# Shaping a minibinder against a 5'-deoxynucleotidase

The target is a 5'-deoxynucleotidase from Bacillota.

Target sequence: MRRYLEFIKEVEGLKSTLRTAWTATGRQESTAEHSWRLALGAAVLCCEFPELDREKVMLMCLVHDLGELYTGDVSAALRPDEGEKHRQEQLDVSRATKAISGPCAKEIMALCEEYNQGQTPEARFVKAMDKAETIIQHSQGANPPDFDYEFNLSYGMEYFQENEKLKELRTLMDEETGEAQHRSLQYG

Starting binder: MALTEEQADKFKEALREYLRRAREEYKKNPNAPYDGEFFGKILKAALKEQGFTEEEVEQLAFRAYSILEDAPGASAETLFEQYKKVVAASQ

A model of the two together, with the target as the first chain:
Amino acid sequence: MRRYLEFIKEVEGLKSTLRTAWTATGRQESTAEHSWRLALGAAVLCCEFPELDREKVMLMCLVHDLGELYTGDVSAALRPDEGEKHRQEQLDVSRATKAISGPCAKEIMALCEEYNQGQTPEARFVKAMDKAETIIQHSQGANPPDFDYEFNLSYGMEYFQENEKLKELRTLMDEETGEAQHRSLQYG
Amino acid sequence: MALTEEQADKFKEALREYLRRAREEYKKNPNAPYDGEFFGKILKAALKEQGFTEEEVEQLAFRAYSILEDAPGASAETLFEQYKKVVAASQ
Repeated sequence: MRRYLEFIKEVEGLKSTLRTAWTATGRQESTAEHSWRLALGAAVLCCEFPELDREKVMLMCLVHDLGELYTGDVSAALRPDEGEKHRQEQLDVSRATKAISGPCAKEIMALCEEYNQGQTPEARFVKAMDKAETIIQHSQGANPPDFDYEFNLSYGMEYFQENEKLKELRTLMDEETGEAQHRSLQYG
Repeated sequence: MALTEEQADKFKEALREYLRRAREEYKKNPNAPYDGEFFGKILKAALKEQGFTEEEVEQLAFRAYSILEDAPGASAETLFEQYKKVVAASQ
């Protein structure tokens, strides 16, 4: 149980890892908050996709950004041969899971790798949900006045083209983005 | 990487050029499977054009990747402020 406690303490850092997305009240969101709403939204929408492994989807959502724990680490940034994003994310996830070593750590690392490769149905679904969570947050947030809403109309589009349900979701999201853009022009 | 005032201005200019190129590429190919390596290549080119050394380019791009990938509508100024927060948090 000590190793479990050490792992839970280590991942606290995601609550302090800030994203370039803002709540409706203007607070900068954390990676932890993003991952939580991503997992909740994915769990709900997964009911429309019975062919997907819902438990796998939910866990993948929760762990997909574990590599964000150490993005500011100077020692990792000073290794040029490790500038490849994929390799560095693998090292960071391994570092985050070192306390729990064994099958559970291997499962988490495999889910992060599967997400990054973006090839399995579950990984592609989580990719779509990840982009959706970000776009929706930008449509709701008290964003900086120079935020470019038009870019969000193109961002991540590839992940929504695989079926009609995701296309419909993307259409509704883009309407929300357009409404947010319109509001920013009226008040800016 | 801590930046001098002159380097900060150059980094922001590289971020503006990166955003311009990335947004033009998305307009051309909205369904293309762009990833962090693709956008990182664009940023590295812009950094080199601003006169950063190869080591500086790698350090700046490495720390910026997650910020860039998850910040589709952010301005260069917003990205630079986020970069500063990431650097400060590592200390």

Every structure and binding effect described here is predicted by computation, not measured.

## Contacts along the binder's helices

Problem 1. Binder Y26 rests against target F151 and S154, and binder Y65 against target K85. Binder S75 hydrogen-bonds to target D146, and binder Q82 to target L18's backbone and Q28. What follows from Y26K, Y65R, S75V and Q82M?

Solution. Predicted affinity decreases sharply, with no reliable binding arrangement. Lost aromatic packing and hydrogen bonds could both contribute. The starting design remains the running best.

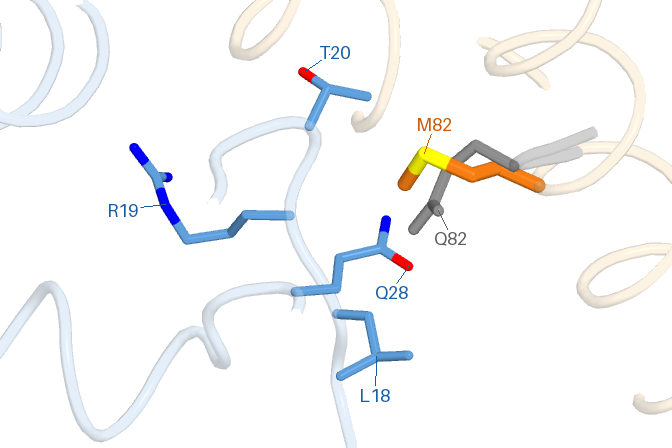
Q82M near target L18, R19, T20 and Q28, with the old side chain gray, the new one orange and target residues blue. Throughout, dashed lines are the polar contacts of just the one model drawn; the text counts only contacts that most of the models share.

Problem 2. Binder R23 forms a salt bridge with target D148 and leans on target F151. Binder P30 grazes target S154, M157 and E158. What do R23H, P30N and Q82P do?

Solution. The variant is expected to be a far weaker binder, and its placement is uncertain. Histidine probably cannot sustain the salt bridge, and proline may distort helix 4.

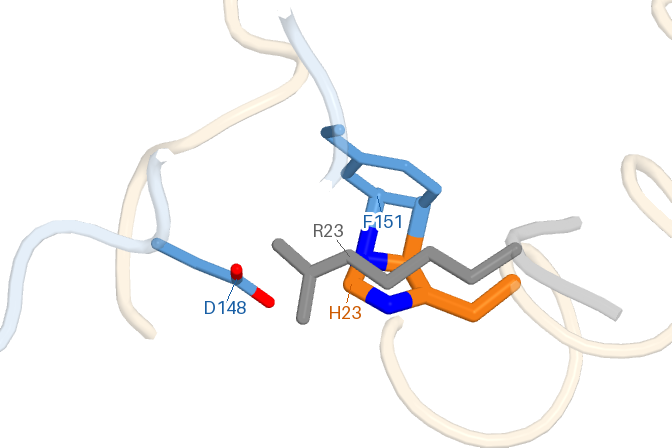
R23H beside target D148 and F151.

Problem 3. On helix 3, binder F62 touches target A76, A77 and Q88, and binder R63 touches target A77. Binder G73 hydrogen-bonds, backbone to backbone, with target D148. How do F62M, R63K, Y65A and G73Y fare?

Solution. Predicted affinity decreases greatly, leaving no trustworthy complex. Tyrosine may crowd the close backbone approach at 73, though two aromatic rings also disappear from helix 3.

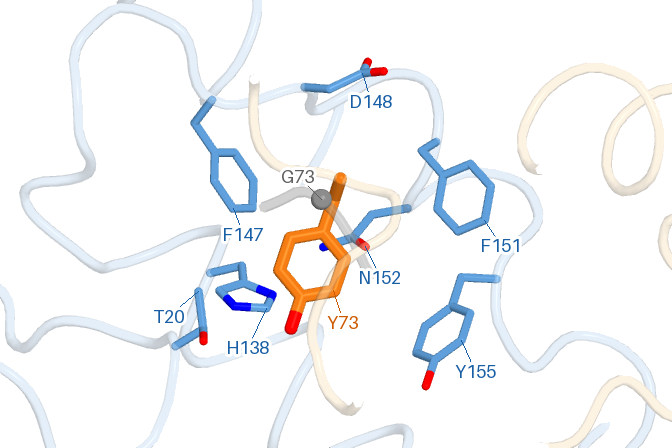
G73Y among target H138, F147, D148, F151 and N152.

Problem 4. Binder E58 has no stable partner, while binder R63 lies against target A77. What about E58A with R63M?

Solution. Predicted affinity increases, making this the running best. Binder A58 meets target P80, and binder M63 meets target G72 and V74, while binder F62 leaves target A76. Uncharged side chains plausibly suit this nonpolar patch.

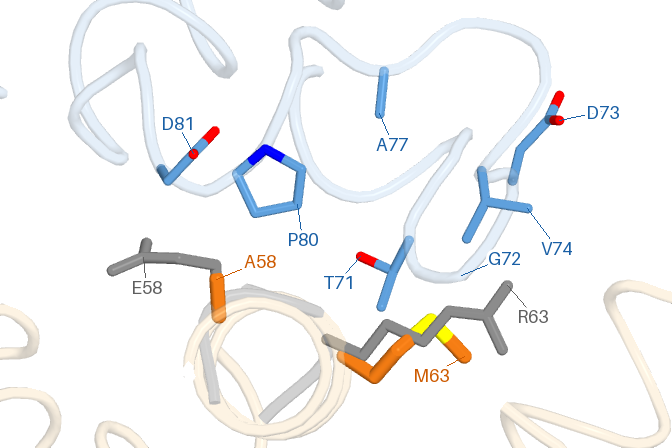
R63M and E58A near target G72, V74, A77 and P80.

Problem 5. Binder Y26 now touches target F151, S154 and Y155, binder E77 sits near the like-charged target D146, and binder Q82 retains its hydrogen bonds. What comes of Y26T, E77A and Q82R?

Solution. A much weaker binder is expected, with no dependable docking. Any relief from repulsion is perhaps outweighed by losing the ring at 26 or the amide at 82.

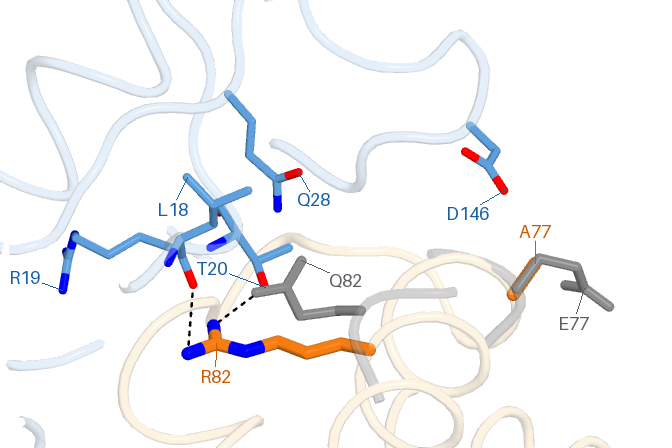
Q82R and E77A with target L18, T20, Q28 and D146.

## Around the loop between helices 3 and 4

Problem 6. Binder A22 brushes target F151, binder A74 brushes target F147, and binder S75 bonds to target D146. What happens with A22G, A74V and S75D?

Solution. Predicted affinity decreases steeply, and the model finds no convincing fit. Aspartate at 75 would face another acid, and glycine may loosen helix 1.

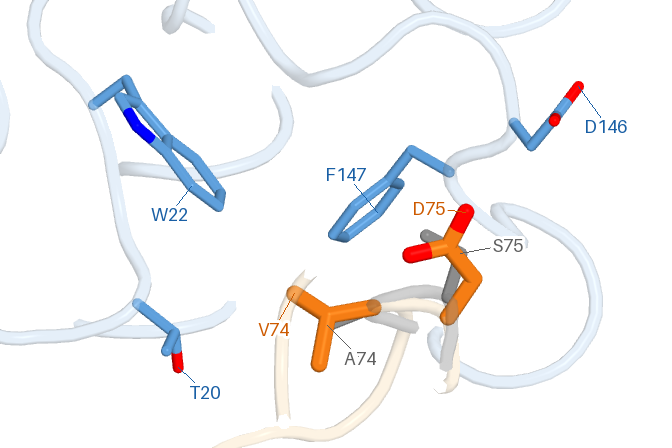
A74V and S75D near target D146 and F147.

Problem 7. Binder P72 nestles against target H138, F151 and Y155, binder F62 contacts target A77 and Q88, and binder K85 hydrogen-bonds to target Q28. What do F62L, P72M and K85E bring?

Solution. They bring a large decrease in predicted affinity and an unresolved placement. Reversing the charge at 85 may break its bond, while flexible methionine may replace proline's ring poorly.

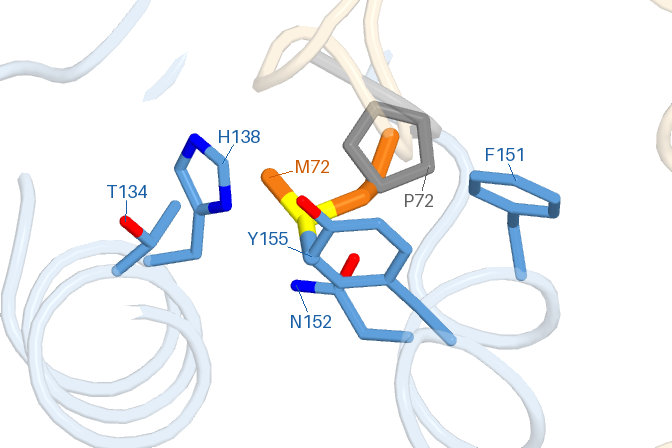
P72M among target T134, H138, F151, N152 and Y155.

Problem 8. Binder T78 lies against target W22, and binder A22 only skims target F151. How do A22V and T78N compare with the running best?

Solution. The pair is expected to give a weaker binder. Binder V22 engages target F151 and binder F62 regains target A76, but binder N78 trades target W22 for P144. Threonine's methyl group may suit the tryptophan better than an amide does.

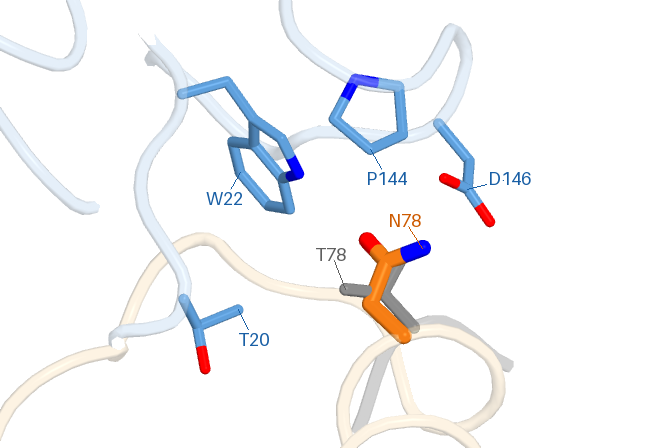
T78N near target T20, W22, P144 and D146.

Problem 9. Binder R23 and E69 form salt bridges with target D148 and K85, respectively. Binder P30 grazes target S154 and M157, and binder Q82 bonds to target L18 and Q28. What results from R23W, P30Y, E69V and Q82M?

Solution. Predicted affinity decreases drastically, without a credible bound structure. Stripping charged and polar partners from several sites is a likely cause.

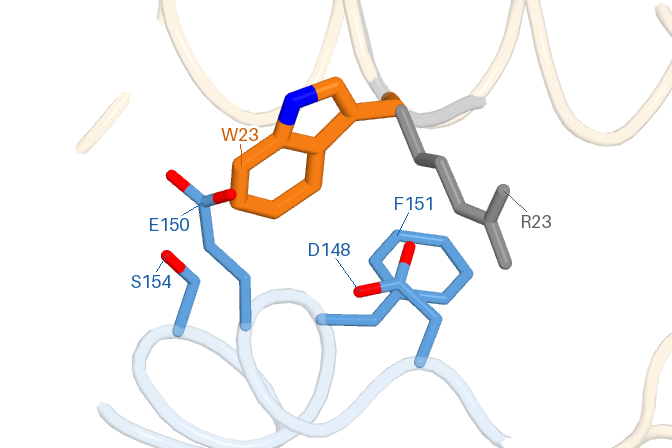
R23W, laid onto the earlier design's pose, near target D148, E150 and F151.

Problem 10. Binder A22 and Y34 make only glancing contact, with target F151 and E158 respectively. Binder P72 sits against target H138, F151 and Y155. What do A22S, Y34D and P72Y do?

Solution. A stronger binder is expected, and it becomes the running best. Binder Y72 reaches target K131, T134, I135, H138, N152 and Y155. Binder D34 gains a salt bridge to target K131 and a hydrogen bond to target Y159, while binder S22 has no steady partner. Backbone hydrogen bonds also shift. A better-filled pocket and the new charge pair could each explain the gain.

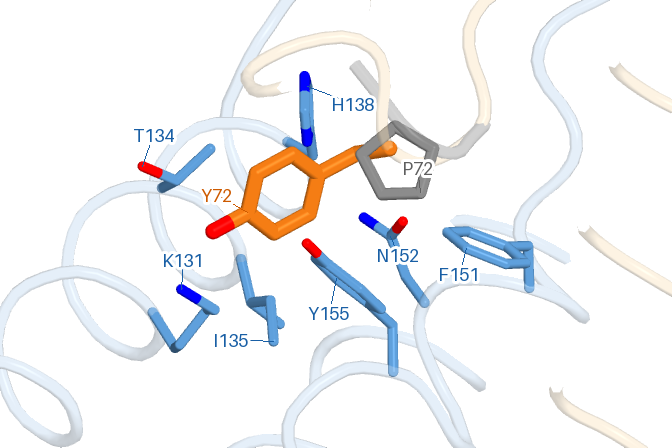
P72Y among target K131, T134, I135, H138, N152 and Y155.

## Helix 3 and the interface's edges

Problem 11. Binder A32 has no lasting target contact, and binder L79 just reaches target T20. Do A32I and L79I matter?

Solution. Predicted affinity increases, so both join the running best. Binder I32 merely grazes target E158, and binder I79 has no steady partner. Elsewhere, binder D34 gains a backbone hydrogen bond to target E158 and binder K44 pairs with target E82, while other contacts vanish. The edited residues' own contacts do not explain the gain.

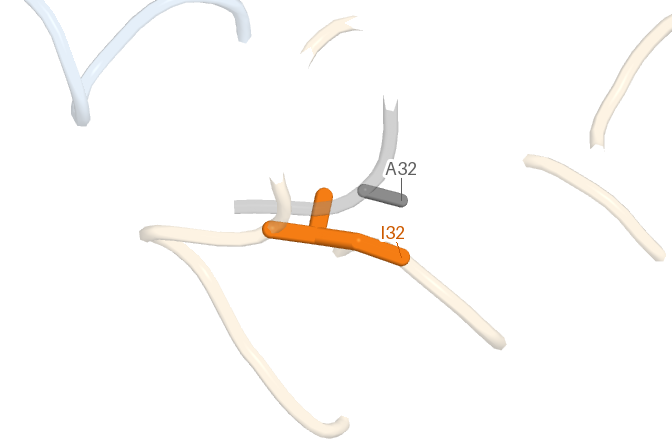
A32I, with no target residue close enough to be drawn.

Problem 12. Binder S66 lightly touches target T71 and K85, while binder L68 has no regular partner. What is the effect of S66E and L68I?

Solution. Predicted affinity is essentially unchanged, and the running best stands. Binder E66 approaches the like-charged target E68, binder I68 stays unengaged, and binder A74 settles against target F147. Repulsion and packing may cancel.

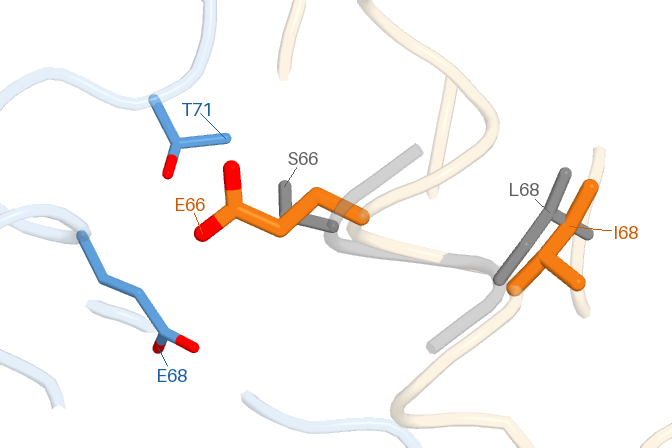
S66E and L68I with target E68 and T71.

Problem 13. Binder E37 contacts target E82, and binder F62 contacts target A77, P80, K85 and Q88. What changes with E37D and F62W?

Solution. Expected binding stays about level, so neither edit is kept. Binder D37 loses its contact, and binder K44 loses its salt bridge. Binder W62 covers target A76, A77 and Q88, suggesting room for a larger ring.

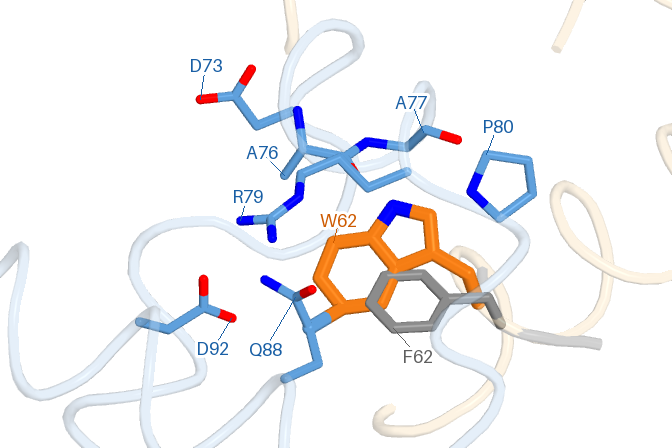
F62W near target A76, A77, P80 and Q88.

Problem 14. Binder E37 adjoins target E82, and binder E77 now only brushes target D146. Each is an acid near an acid, so how do E37K and E77L fare?

Solution. Predicted affinity decreases heavily, and no placement is reliable. The earlier contacts do not explain this, though the glutamates might support the binder's own fold.

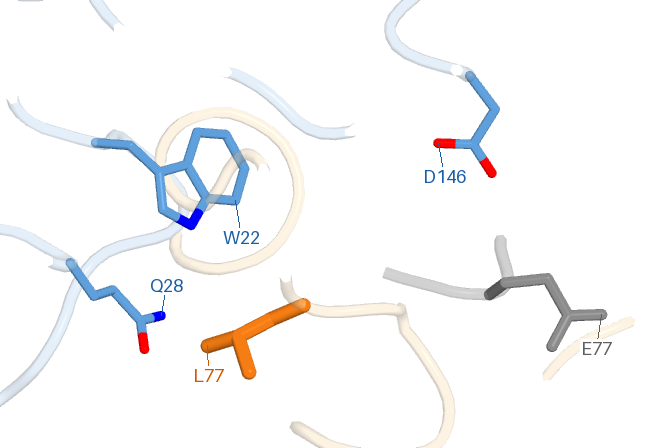
E77L, laid onto the earlier design's pose, near target W22, Q28 and D146.

Problem 15. Binder M63 touches target G72, binder S66 skims target T71 and K85, and binder L19 and L68 lack steady partners. What happens when L19N and M63V accompany S66E and L68I?

Solution. The variant is expected to be a stronger binder, and all four edits enter the running best. Binder V63 meets target G72 and V74, binder E66 hydrogen-bonds to target T71, and binder T78 gains target T20. Binder N19 and I68 remain unengaged. S66E and L68I were neutral in round 12, so the gain appears to need L19N, M63V or both. Perhaps compact valine lets helix 3 sit better.

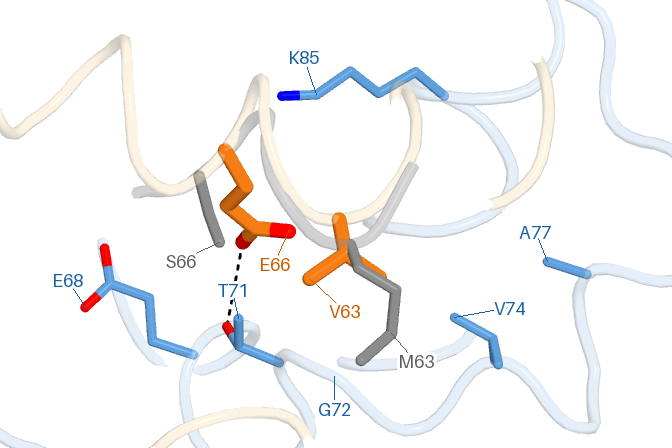
M63V and S66E near target E68, T71, G72 and V74.

Problem 16. Binder R23 pairs with target D148, and binder F62 touches target A77, P80 and Q88. Binder Y65 leans on target K85, and binder E66 bonds to target T71. What do R23L, F62H, Y65L and E66L produce?

Solution. Predicted affinity decreases, and the running best holds. Binder L23 touches target E150 and F151, binder H62 touches target A76 and A77, and binder L65 disengages. Binder L66 keeps target T71 without the hydrogen bond. A new salt bridge from binder K27 to target E150 apparently cannot offset the losses.

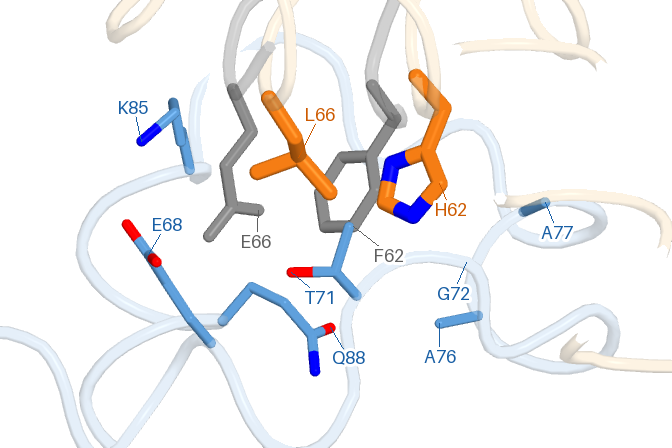
F62H and E66L near target T71, A76, A77 and Q88.

## What this target wants

The overall best comes from round 15. It has a confidently modelled interface and is expected to be a far stronger binder than the start. It carries L19N, A22S, A32I, Y34D, E58A, R63V, S66E, L68I, P72Y and L79I.

Final binder: MALTEEQADKFKEALREYNRRSREEYKKNPNIPDDGEFFGKILKAALKEQGFTEEEVAQLAFVAYEIIEDAYGASAETIFEQYKKVVAASQ

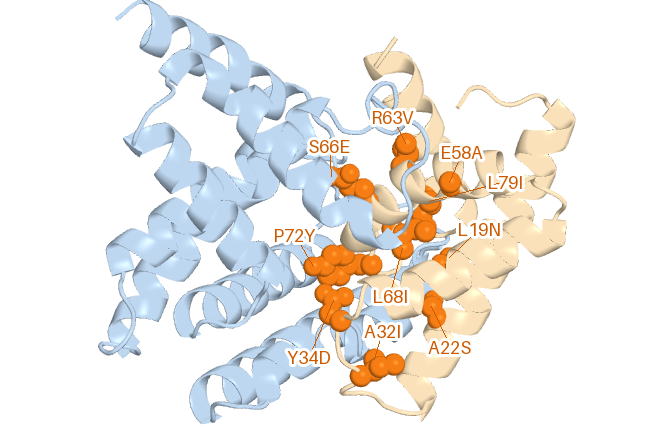
The whole final complex, target pale blue and binder pale orange, with side chains that differ from the start as orange spheres.

Edits always came in groups, so each preference is an inference. The predictions favor aromatic binder residues: Y72 in the pocket around target I135 and H138, Y26 against target F151, Y65 against target K85, and phenylalanine or tryptophan at 62. They also favor nonpolar side chains at binder 58 and 63, and binder T78 beside target W22.

The favored salt bridges join binder R23, D34, E69 and D70 to target D148, K131, K85 and R19, respectively. Hydrogen bonds link binder E66 to target T71, binder S75 to target D146, and binder Q82 to target L18 and Q28.

The predictions argue against bulk at binder G73, an acid at binder 75 or 85, and replacing binder R23, Y26 or Q82. They also caution against removing an acid just because it lies near another: both variants that replace binder E77 are expected to bind far more weakly.